# Side-chain swaps in a minibinder against an HxlR family regulator

The target is an HxlR family transcriptional regulator from Actinomycetes.

Target sequence: METEDGTSTTPGEPGVTGDRRGDLFSPDCPTRRLLDRLGTKWTSMVVGSLADGGELRFTELRRRAPGISQKMLSTTLQNLVLDGLVARRVEDTVPPRVHYRLTELGASLEIPLSALRDWAQENMARIDDHRTRTEADREVR

Starting binder sequence: MPPRYANLSPRARRVPRLFRRYLRRYGVKNPQDAMDPFFDDYRRRYGDDDEDDLADLLVFAIVEFEEERRQ

Modelled complex:
Amino acid sequence: METEDGTSTTPGEPGVTGDRRGDLFSPDCPTRRLLDRLGTKWTSMVVGSLADGGELRFTELRRRAPGISQKMLSTTLQNLVLDGLVARRVEDTVPPRVHYRLTELGASLEIPLSALRDWAQENMARIDDHRTRTEADREVR
Amino acid sequence: MPPRYANLSPRARRVPRLFRRYLRRYGVKNPQDAMDPFFDDYRRRYGDDDEDDLADLLVFAIVEFEEERRQ
């Protein structure tokens, strides 16, 4: 007789290797790791801004993301550079200027990010409306 | 000194050096962490003229700081 504590085995778990590629419940899942890395709205905005504007200076990026602090933008860009999604270039002017652009890998990431933003543009009003009606119905009742 | 700084105040031209001194004086390990407090202090003392140009200068100062630490 099995116990109530649920200590059944997971029979035939085929291999950690296969599960790791698509298993959203594993902390090592590539999708989960990527979503953790993209966890701030600023990453999507920076990648999108560079996709739209090409090569941009720091202040040009800041103007495209009102409300971002200088620390937050610089940190976001540094992480994107370390991950190989953004390339940094120093222009030899006086004073020198630092420019940012998407790498080929970064440009490929914009494809799914753009799709997410498009979905949000199409659907957030419906989501907001549903939430508002649900909250109003609870208050009346 | 070349006139390439002509569109910046003399004070602003020194911002990369001032920021690097700030980092060393307070032992900051991650220079991005110092950007907001440095600008808050700078703005308090000198106003916020040319803040966009100053931010570009600080980004270059961070690049130089990182390169010095690799050497």

All structures and binding effects described here are computed, not measured.

1. F39W in binder helix 2, with V59I and V63T in helix 3, produces much weaker predicted binding. The original residues rest against the target: F39 on Q70, V59 on F58 and V98, and V63 on R88. The variant cannot be placed reliably on the target, so contacts cannot explain the loss or single out a swap. The starting design stays.

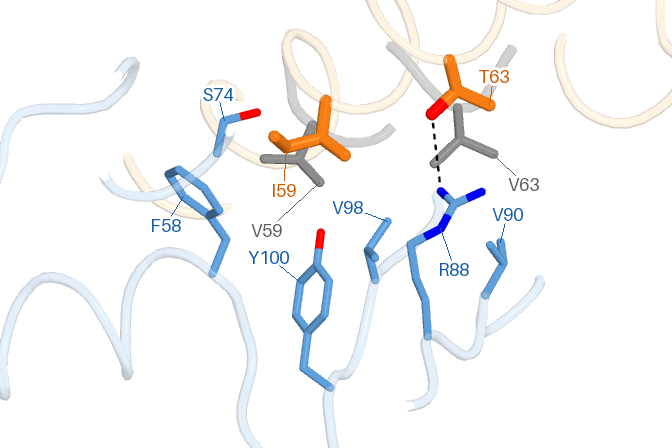
V59I and V63T near target F58, R88 and V98, with old side chains gray, new ones orange and target residues blue. In every panel, a dashed line is a polar contact in that particular model; the description keeps to bonds found in a majority of the models.

2. E66L, in helix 3, leaves the binder's predicted hold looser than in the starting design and is dropped. The glutamate forms a salt bridge with target R88, whereas leucine lies against target Q78. Binder D56 also loses its hydrogen bond to the backbone of target T59. A hydrophobic contact on a polar residue seems a poor exchange for the charge pair.

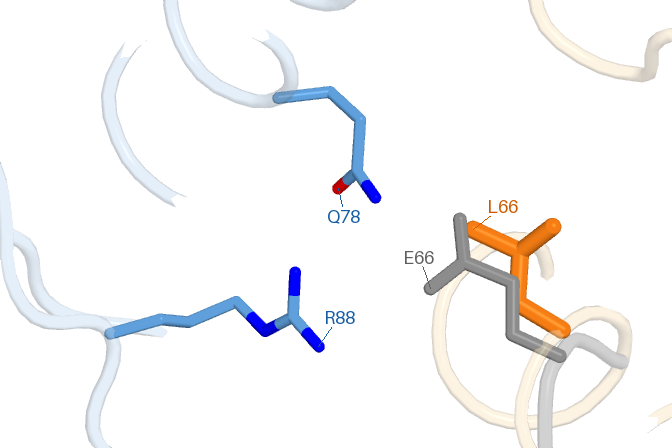
E66L with target Q78 and R88.

3. The V59Q variant, altered in helix 3, is predicted to bind far better and becomes the best design so far. Glutamine keeps valine's contacts with target F58 and V98 and adds a hydrogen bond to target Y100. Elsewhere, binder Q32 reaches target T75 and Q78, and binder D56 bonds to the backbone of target F58. The site appears to suit a side chain that both packs and offers a polar tip to the tyrosine.

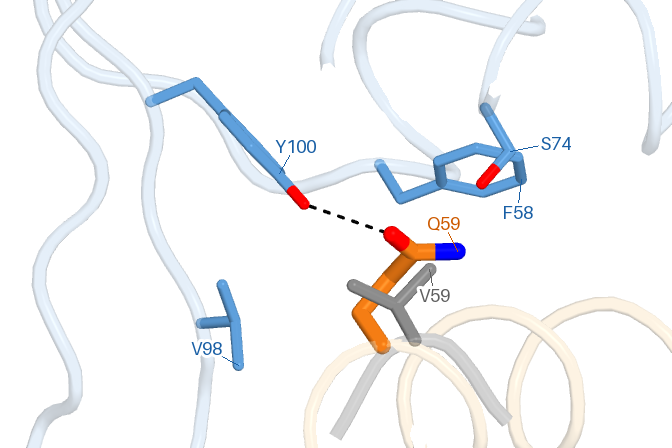
V59Q with target F58, S74, V98 and Y100.

4. As far as predicted binding goes, F60Y in helix 3 is neutral and is not kept. Either ring sits against target V90, P96 and V98, and the added hydroxyl finds no hydrogen-bond partner on the target. Binder Y5 loses contact with target P95 at no evident cost.

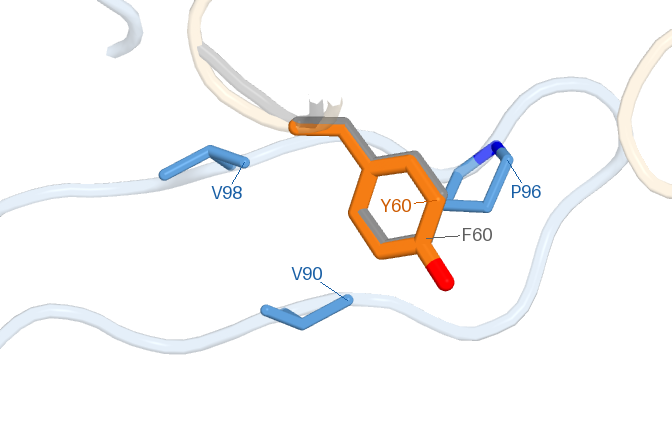
F60Y with target V90, P96 and V98.

5. With Q32L in helix 2, the modelled association is much weaker than in the best design so far. Glutamine spans target S74, T75 and Q78, while leucine meets only S74. Binder M35 also leaves target F58, and binder Y5 and N7 lose contacts with target P95 and V94, although some contacts form elsewhere. This polar patch probably prefers a polar partner, and Q32 stays.

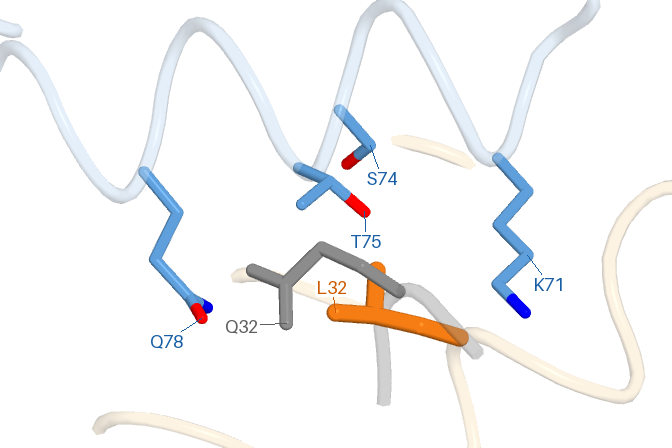
Q32L with target K71, S74, T75 and Q78.

6. What D52K in helix 3 produces is much weaker predicted binding. The aspartate hydrogen-bonds to target T59 and forms a salt bridge with target R63; lysine makes no lasting contact. Reversing the charge removes these interactions and probably adds repulsion from the target's nearby arginines. D52 is retained.

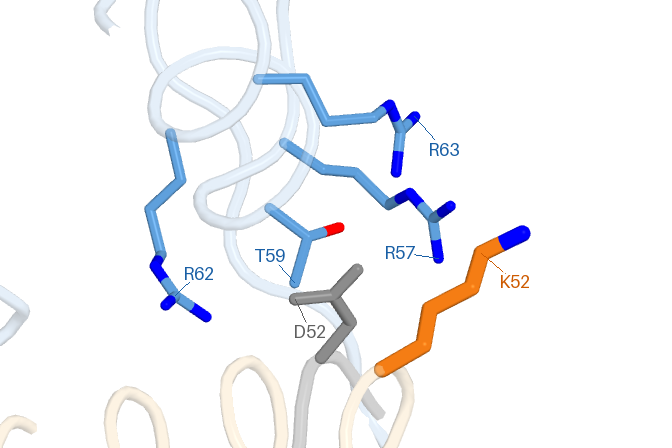
D52K with target R57, T59, R62 and R63.

7. F39S in helix 2, with A55M and D56Q in helix 3, leaves the computed hold far looser, and none is kept. Serine only grazes target Q70, where phenylalanine packed, while methionine extends beyond target F58 to R62 and Q70. Binder Q56 still touches target R57 and T59 but lacks aspartate's salt bridge to R57 and its bonds to the F58 and T59 backbone. Losing that carboxylate is a plausible cause, though the swaps are not separated.

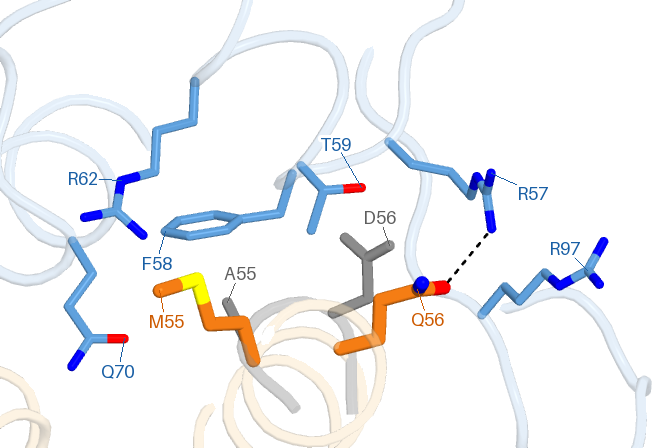
D56Q and A55M with target R57, F58, T59, R62 and Q70.

8. The D56E variant, in helix 3, is predicted to bind far worse and is dropped. Glutamate preserves the salt bridge to target R57 and still bonds to T59, but the bond to the target's F58 backbone disappears. Binder M35 also loses target F58, and binder E51 its salt bridge to target R62. Charge alone seems insufficient: an extra methylene may spoil a close fit against the target backbone.

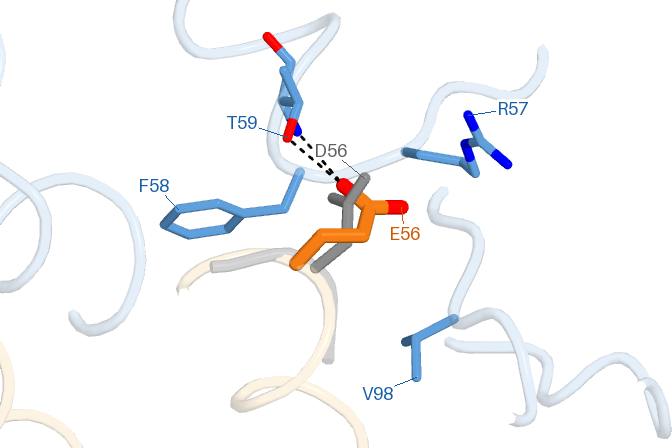
D56E with target R57, F58 and T59.

9. For predicted binding, L8F in the N-terminal loop with D53E and I62V in helix 3 is beneficial, and all three carry forward. Binder position 8 moves from target P95 to P96, and E53 reaches target P95 where the shorter aspartate had no stable contact. Binder position 62 only brushes target S74 either way. Binder Q32 gains hydrogen bonds to target S74 and Q78, while binder R4, Y5 and N7 lose contacts with the target's V94–P96 loop. Aromatic rings often pack well on proline, but no swap can be credited alone.

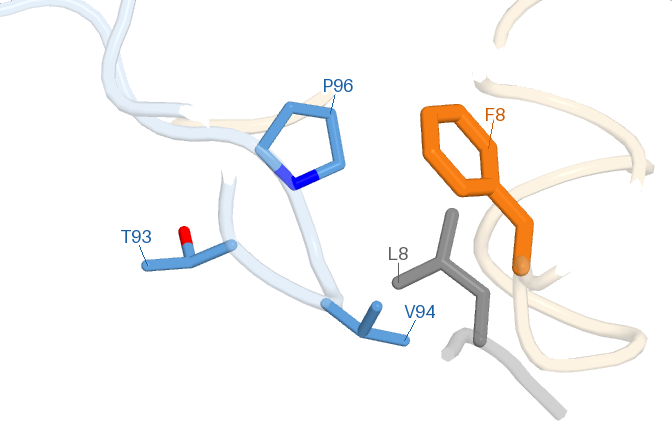
L8F with target T93, V94 and P96, the old binder overlaid on the new pose.

10. With F60Y in helix 3 of this updated design, the modelled association is about as strong as before. Phenylalanine here touches target V90 and P96, and tyrosine adds V98. The extra contact brings no clear benefit, so F60 remains.

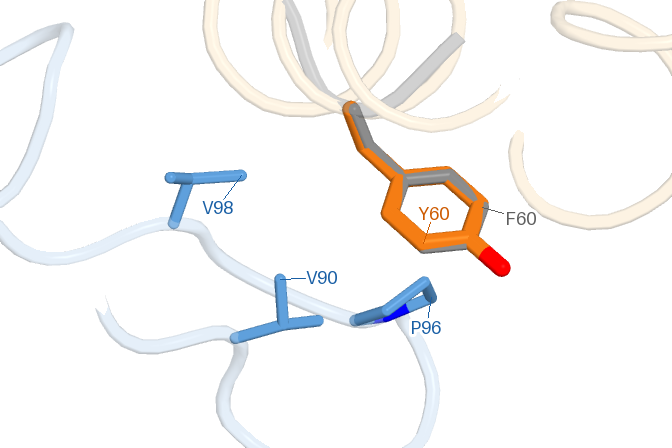
F60Y beside target V90, P96 and V98.

11. F39H, in helix 2, produces essentially unaltered predicted binding and is not adopted. Histidine lies against target Q70 as phenylalanine does and adds a hydrogen bond to it. That bond may only repay the cost of removing water from a more polar ring.

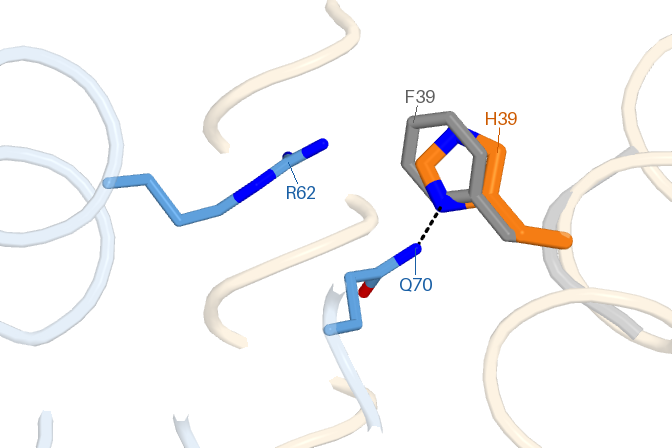
F39H with target R62 and Q70.

12. R21D in helix 1, N30D in a loop and F60Y in helix 3 leave the predicted hold about as it was. Binder positions 21 and 30 have no persistent target contact before or after, which may explain why their charge changes are tolerated. Tyrosine again adds target V98 to the V90 and P96 contacts. The best design so far is unchanged.

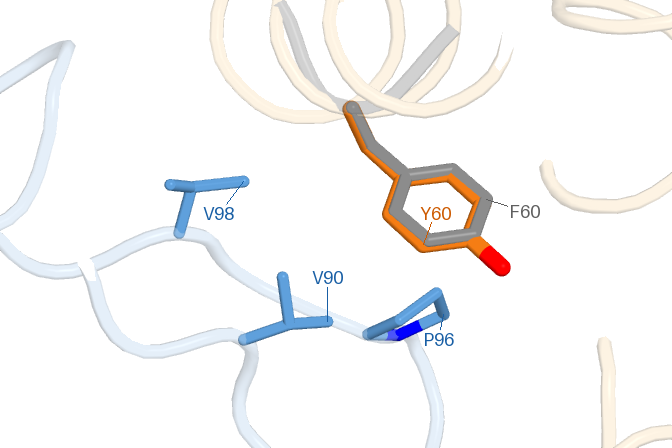
F60Y against target V90, P96 and V98.

13. The variant with D36W and F39Q in helix 2 and D52S in helix 3 is expected to bind far worse and is dropped. Tryptophan leans on target K71 but gives up aspartate's hydrogen bonds to the backbone of target Q70 and K71. Binder Q39 trades packing for a hydrogen bond to target Q70. Serine still touches target T59, without the hydrogen bond to it or the salt bridge to R63. Removing both acidic anchors probably matters, though their shares are unknown.

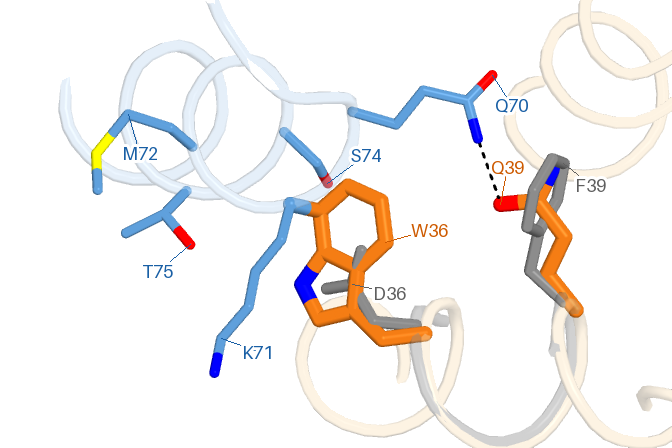
D36W and F39Q with target Q70, K71 and S74, the old binder overlaid on the new pose.

14. As far as computed binding goes, A55H in helix 3 is detrimental. Alanine touches only target F58; histidine keeps that contact and both packs against and hydrogen-bonds to target R62 and Q70. These added contacts do not explain the decline, though crowding or the burial of a polar ring might. A55 stays.

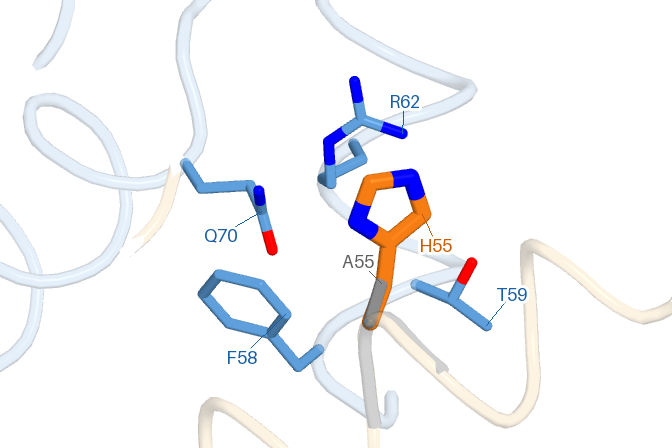
A55H with target F58, T59, R62 and Q70.

15. With N7S in the N-terminal loop, F39E in helix 2 and E51S in helix 3, the predicted association is weaker than in the best design so far. Binder position 7 loses a faint contact with target V94, and position 51 remains at the fringe of target R62. Binder E39 hydrogen-bonds to target Q70 instead of packing against it. Loss of the ring may contribute, but it is not tested alone. None is kept.

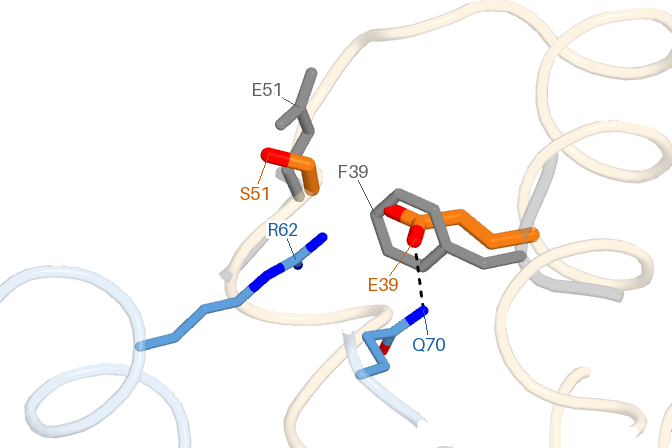
F39E and E51S with target R62 and Q70.

16. F39I in helix 2, with L58K and Q59R in helix 3, produces much weaker predicted binding and is discarded. Beforehand, binder F39 rests on target Q70, L58 skims the same residue, and Q59 fits against target F58 and V98 while bonding to S74 and Y100. The variant has no dependable pose from which to read new contacts. Arginine may be too large for the glutamine's site, but this is conjecture.

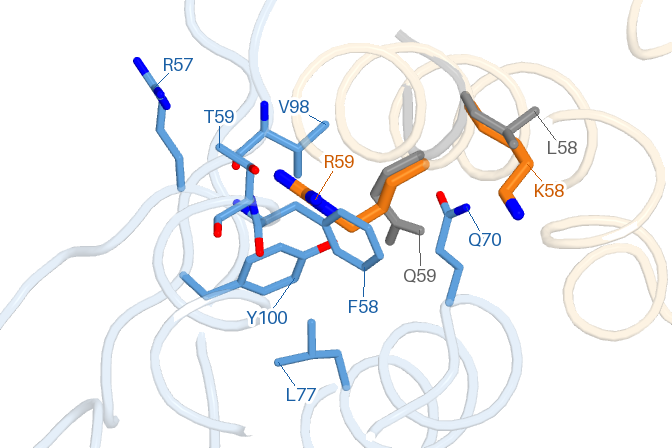
Q59R and L58K with target F58, Q70, V98 and Y100, the variant overlaid on the earlier design's pose.

17. Q32R in helix 2, with L54V and F60Y in helix 3, leaves the predicted hold tighter, and all three are kept. Arginine retains glutamine's hydrogen bonds to target S74 and Q78, adds a bond to the S74 backbone, and lies along S74, T75 and Q78, leaving K71. Binder position 54 makes no sustained contact either way, and Y60 again adds target V98. Binder R4 and A6 now form backbone-to-backbone hydrogen bonds with target V94, while binder F8 and L57 leave target P96 and E53 leaves P95. Since F60Y alone is neutral, Q32R is a plausible contributor, but it is not separated from L54V.

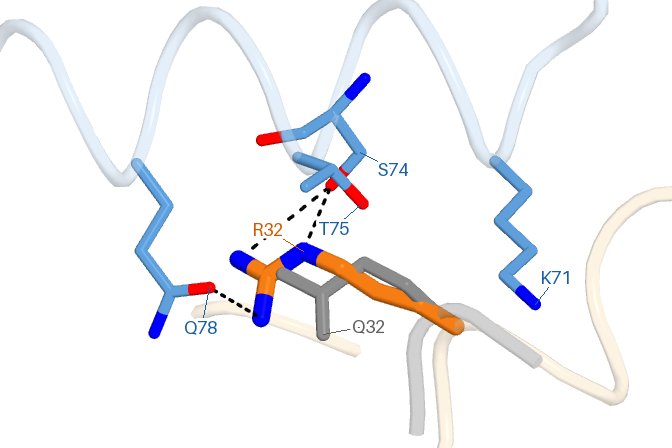
Q32R with target K71, S74, T75 and Q78.

Variant 17 is the best design overall, carrying L8F, Q32R, D53E, L54V, V59Q, F60Y and I62V. It is predicted to bind far better than the starting design, with a confidently modelled interface.

Final binder sequence: MPPRYANFSPRARRVPRLFRRYLRRYGVKNPRDAMDPFFDDYRRRYGDDDEDEVADLLQYAVVEFEEERRQ

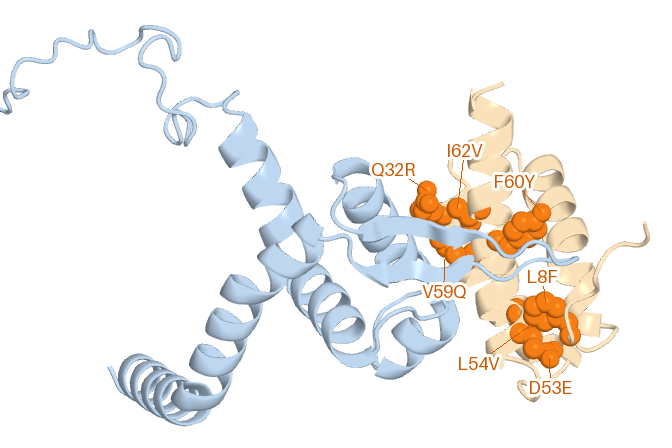
The final complex, with the target pale blue, the binder pale orange and side chains that differ from the start shown as orange spheres.

The predictions favor an interface carried by binder helices 2 and 3, with acidic side chains facing the target's basic residues and exposed backbone. Binder D52 pairs with target R62 and R63, D56 with target R57 and the T59 backbone, and D36 with the target's Q70 and K71 backbone. Glutamine at binder position 59, the clearest single gain, combines packing on target F58 with hydrogen bonds to S74 and Y100. Binder position 32 appears to need a long polar side chain for target S74 and Q78.

The models also favor keeping a ring at binder position 39 (phenylalanine or histidine) against target Q70, a ring at 60 (phenylalanine or tyrosine) against target V90 and P96, and a small alanine at 55. They disfavor lysine at binder position 52, a longer acid at 56, histidine at 55 and leucine at 32 or 66. Added contacts alone do not ensure stronger predicted binding; each side chain's size and charge apparently must suit its site.